Interviewer: The target is a STAS/SEC14 domain-containing protein from Rufibacter, with this sequence: MKLEYDPAKDVLMVEWPDFEEYAIPELHYTLDSIVEAVRSYDIKNLLIDARSAVIAVGQKEYDEIAGKFANNLLTTRLRKLARLITDSSIREAHVQSFKQNARFSFEVESFPTKEEALPWLERA

The starting minibinder is: NDDLSEEEGEADARRLLRELQEIDAENFPEEAARFFRRAERRLGRRSFRRLAELLEEKEAAATGLEKRVYKHATRMAQVAHGPKEIAAKANQ

This is the structural model for those sequences.
Amino acid sequence: MKLEYDPAKDVLMVEWPDFEEYAIPELHYTLDSIVEAVRSYDIKNLLIDARSAVIAVGQKEYDEIAGKFANNLLTTRLRKLARLITDSSIREAHVQSFKQNARFSFEVESFPTKEEALPWLERA
Amino acid sequence: NDDLSEEEGEADARRLLRELQEIDAENFPEEAARFFRRAERRLGRRSFRRLAELLEEKEAAATGLEKRVYKHATRMAQVAHGPKEIAAKANQ
């Protein structure tokens, strides 16, 4: 369940992990494995479901780890990254997506539901 | 080849489980991450799928810190399995 791939849509779907101090090495292993899958199988679209993820680290540490993940994706041919987040987080995510889009080769957007994200991933 | 026999996958998974159970809880995330990085170069998707199932059983039966340890081990086994499953679909 952690990694699902739809070859017809070329979409890798993943569940965003919990961020906690005890499990930082596991977190790096998980994020590195996602990047390697995108790189090795030439995946163009990534859907990250963050709606159930618990963030139990400070904002600076979160941004460093998630930022490293996003930077590592620059070594791939990824075109689009969709994030599923709760409605209460959408405003902040839009600000972060804008900053990321200005700095990266792939597009990043946030959505409250998979139904809204999938049409956006499918657009050329 | 990722298509090991069920018997070979089961034997590998139980050996991996024993090795993981020897890791101290204090150092578990770091040592387990190194362990899985080494193991995934050598073992196939059936081994990790079966290991994840065994770890899920252990997690369900455990409490406290032990349950937390098995939760993280289960997640890592699922992460090790996922890319190998993607490779199998891509080669169809």
């Amino acid at each position: 369940m952690k990694l699902e791939y739809d070859p017809a849509k070329d979409v890798l779907m993943v569940e965003w992990p919990d961020f906690e101090e005890y499990a930082i090495p596991e977190l790096h292993y998980t994020l590195d494995s996602i990047v390697e899958a995108v790189r090795s199988y030439d995946i163009k679209n990534l859907l990250i479901d963050a709606r159930s993820a618990v963030i139990a680290v400070g904002q600076k540490e979160y941004d460093e780890i998630a930022g490293k993940f996003a930077n590592n994706l620059l070594t791939t041919r990824l075109r689009k990254l969709a994030r599923l987040i709760t409605d209460s987080s959408i405003r902040e995510a839009h600000v972060q997506s804008f900053k990321q889009n200005a700095r990266f080769s792939f597009e990043v957007e946030s959505f409250p539901t998979k139904e809204e994200a999938l049409p956006w991933l499918e657009r050329a | 080849n990722d298509d090991l026999s069920e018997e070979e996958g089961e034997a590998d998974a139980r050996r991996l489980l024993r090795e993981l159970q020897e890791i101290d809880a204090e150092n578990f995330p770091e040592e387990a991450a190194r362990f899985f990085r080494r193991a995934e170069r050598r073992l196939g998707r059936r081994s990790f799928r079966r290991l994840a199932e065994l770890l899920e059983e252990k997690e369900a039966a455990a409490t406290g810190l032990e349950k937390r340890v098995y939760k993280h081990a289960t997640r890592m086994a699922q992460v090790a399995h996922g890319p190998k499953e993607i490779a199998a679909k891509a080669n169809q």

Designer: Every structure and outcome here is a computer prediction, with nothing measured in a lab.

Interviewer: The first step changes binder Glu26 to Lys, Arg75 to Gln and Ala80 to Pro. Could that weaken the interaction?

Designer: Yes, it is predicted to weaken greatly, leaving no reliable pose. Gln cannot keep Arg75's salt bridges to target Asp18 and Glu26, and proline may disrupt the fourth helix, but the changes share the blame. The starting design remains the reference.

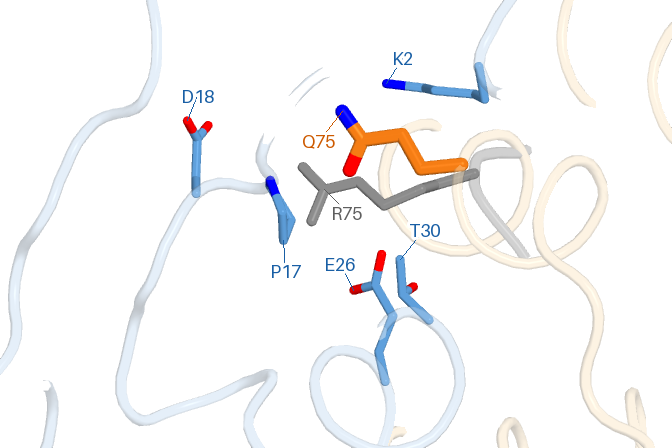
Arg75 to Gln on the earlier pose near target Asp18 and Glu26, with the old side chain gray, the new one orange and target residues blue. Here and below, any dashes link polar atoms that lie close in one sampled model; the description keeps to bonds found in a majority of the models.

Interviewer: Do Glu30 to Leu, Arg75 to Lys and Val79 to Ala together help or hurt?

Designer: They hurt predicted binding badly, and the placement becomes uncertain. Glu30 lies against target Pro25, and Val79 against target Tyr29 and Thr30. Ala offers less packing surface, and Lys keeps arginine's charge without its broad hydrogen-bonding tip. Any of these could matter.

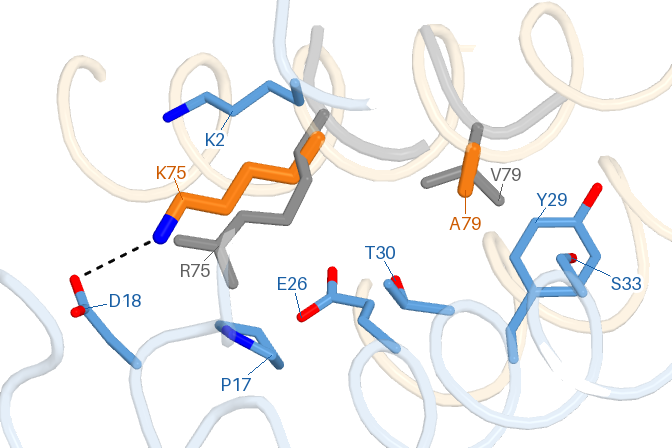
Val79 to Ala and Arg75 to Lys near target Asp18, Glu26, Tyr29 and Thr30.

Interviewer: True or false: Ala33 to Leu boosts affinity.

Designer: False; predicted affinity falls. Ala33 rests on target Pro25, whereas Leu reaches target Tyr29. Despite gains elsewhere, binder Phe36 loses that tyrosine and Arg37 loses its salt bridge to target Asp32. The extra bulk probably crowds the second helix's fit.

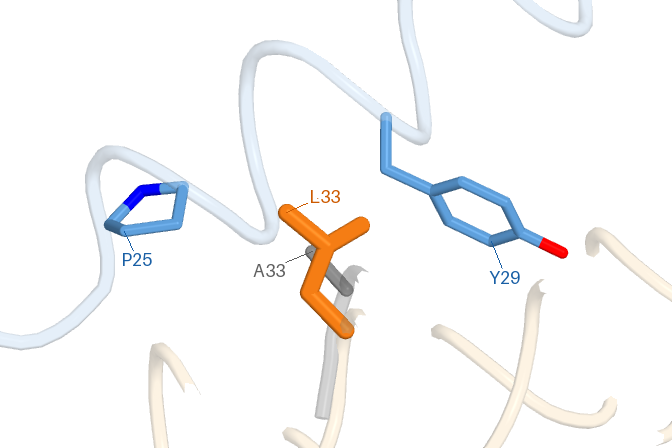
Ala33 to Leu beside target Pro25 and Tyr29.

Interviewer: Should the Gln78 to Arg variant bind worse than the reference?

Designer: No, it is expected to bind about the same. Gln only grazes target Lys2, and Arg only grazes target Met1, so the added charge finds no partner. Gln stays.

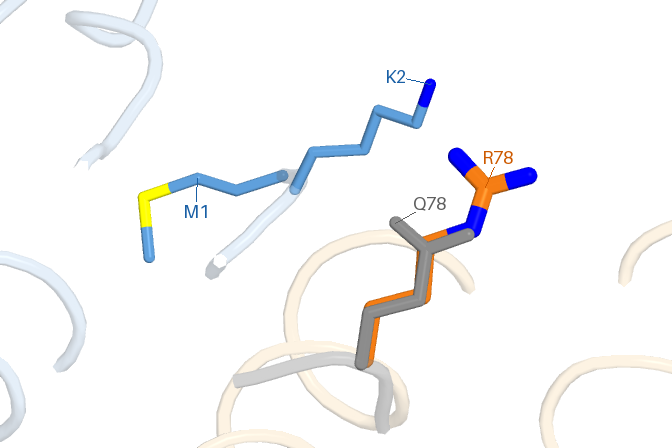
Gln78 to Arg near target Met1 and Lys2.

Interviewer: Is the binder improved by Arg68 to Glu, Val69 to Ala and His72 to Ser?

Designer: It appears so in the prediction, and this becomes the reference. Ser72 keeps the histidine's hydrogen bond to target Glu26 but drops its other contacts. Position 69 still just brushes target Tyr22, which binder Leu65 now packs against. Glu68 trades a salt bridge with target Glu20 for like-charge proximity, so the contacts don't readily explain the gain, and no single change earns the credit.

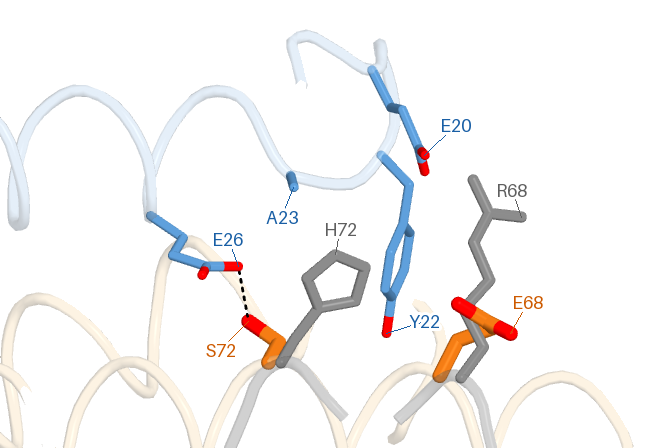
His72 to Ser and Arg68 to Glu near target Glu20, Tyr22 and Glu26.

Interviewer: Could Leu43 to Tyr weaken the interaction?

Designer: Unlikely; it is predicted to strengthen it, so Tyr43 joins the reference. Neither side chain at this loop position touches the target consistently, which suggests an indirect effect. The pose shifts: binder Ala33 regains target Pro25 and Val79 reaches target Ser33, while contacts around target Tyr22 are reshuffled.

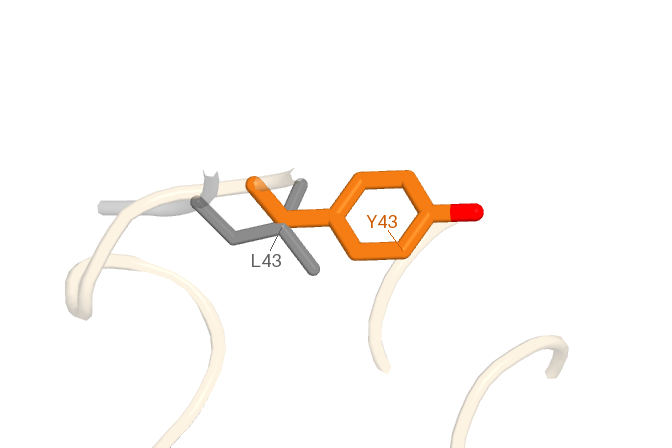
Leu43 to Tyr, with the old binder laid onto the new pose and no target residue close enough to draw.

Interviewer: Does Ser72 to Phe help or hurt?

Designer: It hurts modelled binding severely. The ring packs against target Tyr22, Ala23 and Glu26, but cannot supply the hydrogen bond to Glu26 that both Ser and His make. Covering a carboxylate without giving it a polar partner is probably costly.

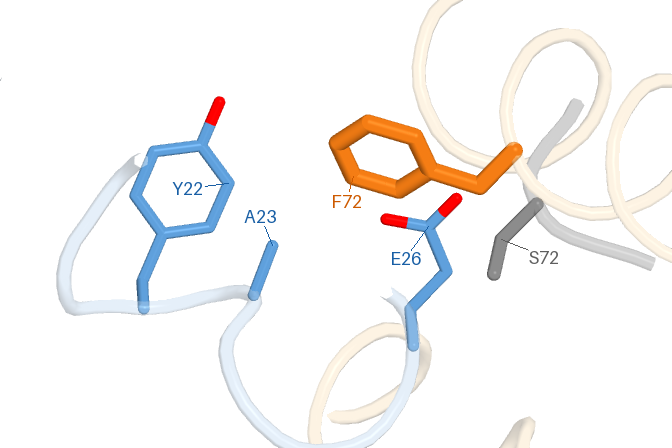
Ser72 to Phe beside target Tyr22, Ala23 and Glu26.

Interviewer: True or false: Pro83 to Lys raises affinity.

Designer: True, computed affinity rises, and the reference takes Lys83. Proline sits against target Leu3, Glu4, Tyr5 and Leu12. Lysine instead hydrogen-bonds to target Ser33 and forms a salt bridge with target Glu36, suiting that polar, acidic patch. Removing a proline may also steady the fourth helix.

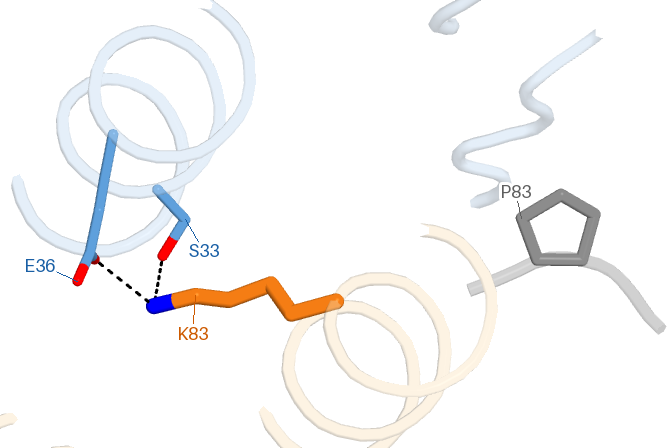
Pro83 to Lys near target Ser33 and Glu36, with the old binder laid onto the new pose.

Interviewer: Would you expect the Arg75 to Glu variant to bind worse than the reference?

Designer: Yes, far worse in the prediction, with no dependable pose. Arg75 packs against target Glu26 and pairs with its charge, so Glu presumably turns attraction into repulsion. This change stands alone, making it the clearest evidence that the arginine matters.

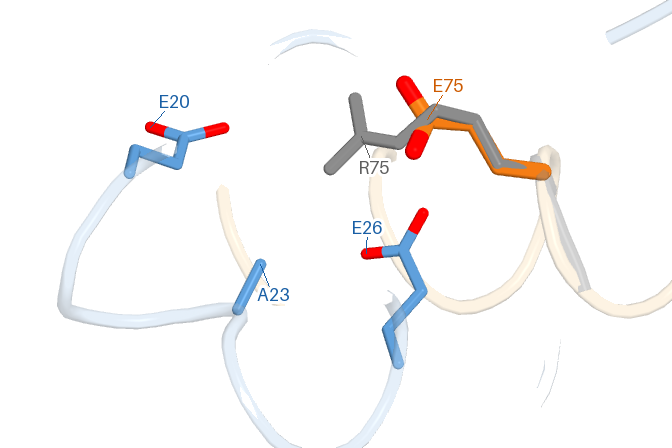
Arg75 to Glu on the earlier pose near target Glu20, Ala23 and Glu26.

Interviewer: Does Glu40 to Ile improve the binder?

Designer: It appears not; predicted binding stays level. Ile keeps the packing on target Tyr29, gives up the hydrogen bond to it, and removes a negative charge near target Glu36. Those effects may cancel, and Glu stays.

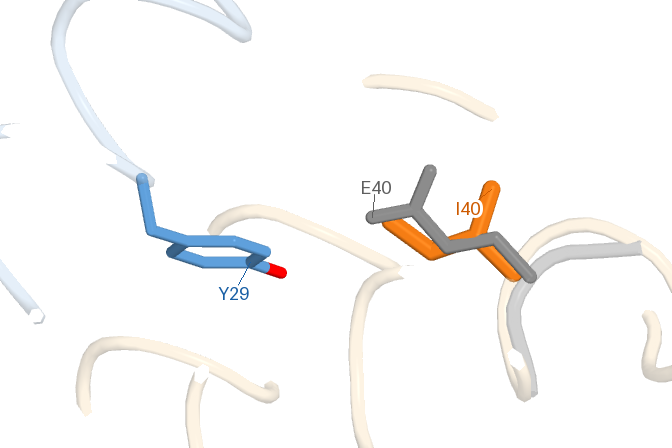
Glu40 to Ile beside target Tyr29.

Interviewer: Could Ala25 to Leu weaken the interaction?

Designer: Unlikely; it is computed to stay similar. In this loop, Ala25 makes a backbone hydrogen bond to target Tyr22, while Leu merely skims that residue. The bond seems dispensable, but the larger side chain brings no benefit, so Ala is retained.

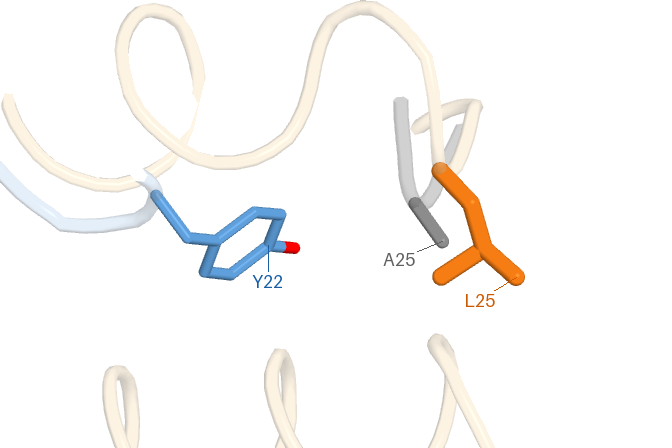
Ala25 to Leu near target Tyr22.

Interviewer: Does Lys83 to Glu help or hurt?

Designer: It hurts predicted binding. Glu still hydrogen-bonds to target Ser33, but loses the packing there and the salt bridge to target Glu36. Binder Arg37 also loses target Asp32. The hydrogen bond alone seems insufficient, and lysine's charge probably contributes.

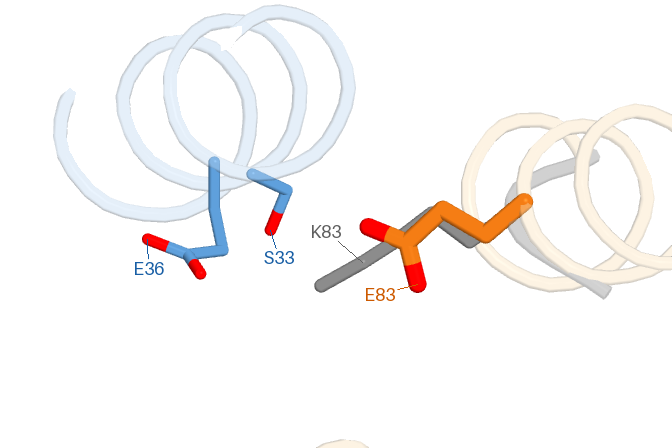
Lys83 to Glu near target Ser33 and Glu36.

Interviewer: True or false: Glu40 to Gln boosts affinity.

Designer: False; modelled affinity holds level, and Glu stays. Gln keeps the hydrogen bond to target Tyr29 and sheds the charge near target Glu36, but loses the packing on the ring. With Ile also neutral in outcome, this position looks tolerant.

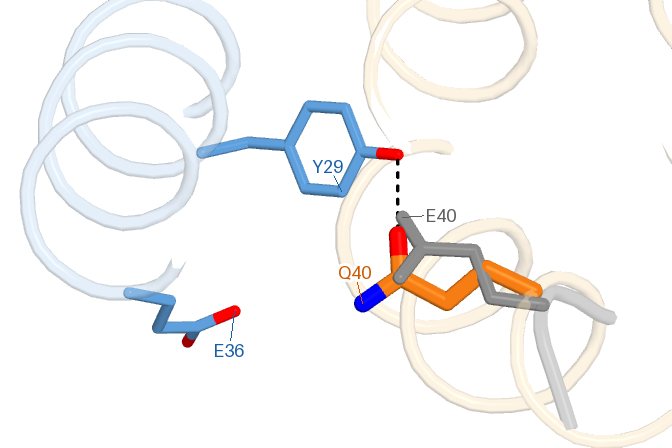
Glu40 to Gln near target Tyr29 and Glu36.

Interviewer: Should a variant with Lys83 to Arg, Ile86 to Lys and Lys89 to Arg bind worse than the reference?

Designer: Yes, it is predicted to be much worse, with no settled placement. The arginines preserve the charges near target Glu36 and beside target Tyr5 and Pro7. Ile86, however, nestles among target Leu3, Tyr5, Leu12, Ala37 and Tyr41. Putting a charge into that hydrophobic pocket is the likeliest cause, though it isn't isolated.

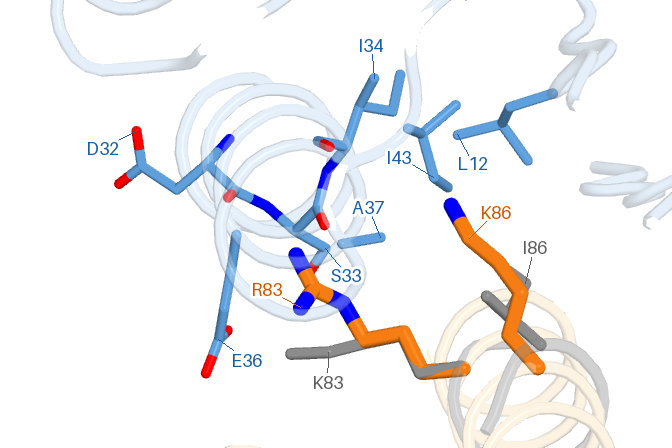
Ile86 to Lys and Lys83 to Arg on the earlier pose near target Leu12, Ser33, Glu36 and Ala37.

Interviewer: Is the binder improved by Ala90 to Val?

Designer: It appears not; predicted binding hardly moves, so Ala stays. Val keeps target Tyr41 and adds target Tyr5, while binder Lys89 exchanges packing on target Pro7 for a hydrogen bond to Tyr5's backbone. There seems to be room for either small hydrophobic residue.

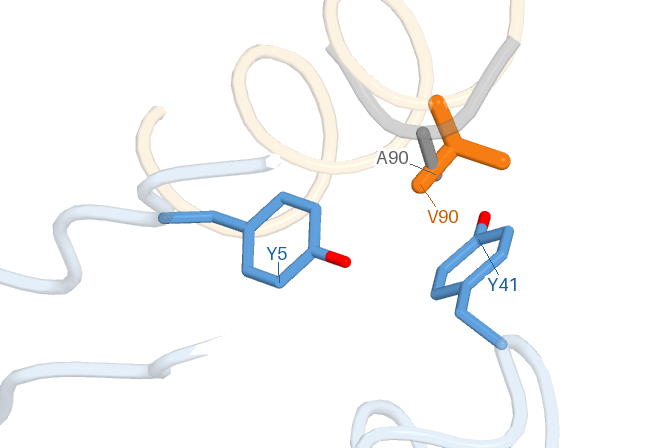
Ala90 to Val beside target Tyr5 and Tyr41.

Interviewer: Could Pro29 to Tyr weaken the interaction?

Designer: Yes, the prediction is a large loss, with no trustworthy pose. In the second helix, Pro29 fits against target Tyr22, Ala23 and Pro25. A bulky aromatic probably cannot occupy that space, and it gives up proline's backbone rigidity too.

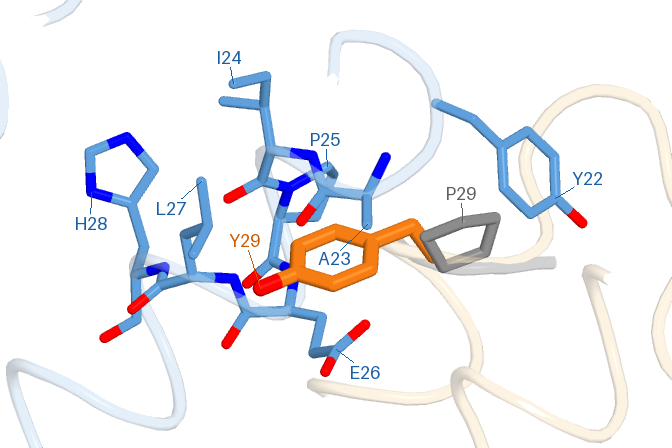
Pro29 to Tyr on the earlier pose near target Tyr22, Ala23 and Pro25.

Interviewer: Do Arg37 to Asn, Leu65 to Arg and Ile86 to Thr help or hurt?

Designer: They hurt predicted binding greatly, and the pose becomes unreliable. Asn cannot keep Arg37's salt bridge to target Asp32, Arg replaces a hydrophobic contact with target Tyr22, and Thr is smaller and more polar than the isoleucine in the pocket. Their separate costs are unknown.

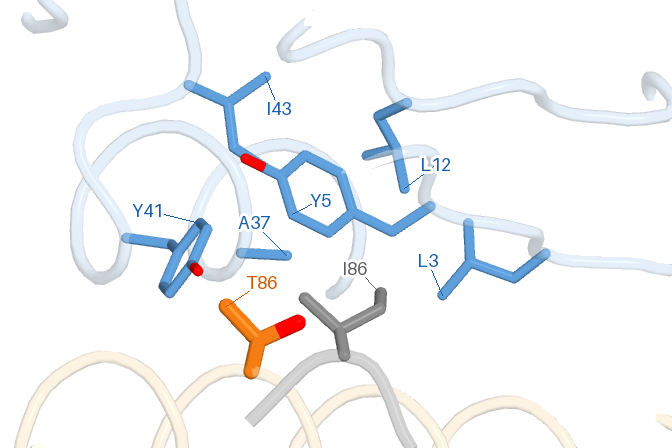
Ile86 to Thr among target Leu3, Tyr5, Leu12, Ala37 and Tyr41.

Interviewer: Which design comes out best?

Designer: The one carrying Leu43 to Tyr, Arg68 to Glu, Val69 to Ala, His72 to Ser and Pro83 to Lys. It is predicted to bind far better than the start, with a confidently modelled interface.

Its sequence is: NDDLSEEEGEADARRLLRELQEIDAENFPEEAARFFRRAERRYGRRSFRRLAELLEEKEAAATGLEKEAYKSATRMAQVAHGKKEIAAKANQ

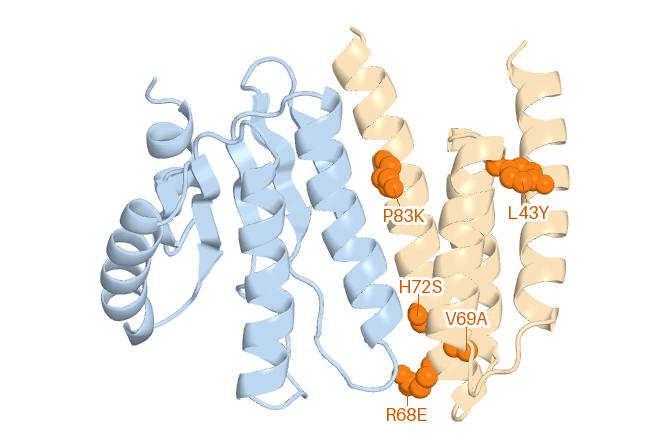
The final complex, with the target pale blue, the binder pale orange and side chains that differ from the start as orange spheres.

Interviewer: What does this target want from a binder?

Designer: The predictions favor positive side chains facing its acidic residues: binder Arg75 at target Glu26, Lys83 at target Glu36 and, with less direct evidence, Arg37 at target Asp32. They also favor a hydrogen-bonding residue such as Ser72 beside target Glu26.

For packing, they favor compact Pro29 and Ala33 against target Pro25, with binder Phe36, Met76 and Val79 around target Tyr29. Ile86 appears well suited to the hydrophobic pocket by target Leu12 and Tyr41, although it only changes in combinations. Away from the interface, Tyr43 seems to help indirectly.

Binder positions 25, 40, 78 and 90 tolerate the substitutions tried. The predictions argue against bulk at 29 and 33, a nonpolar ring at 72, negative charge at 75 or 83, and probably polar side chains at 86.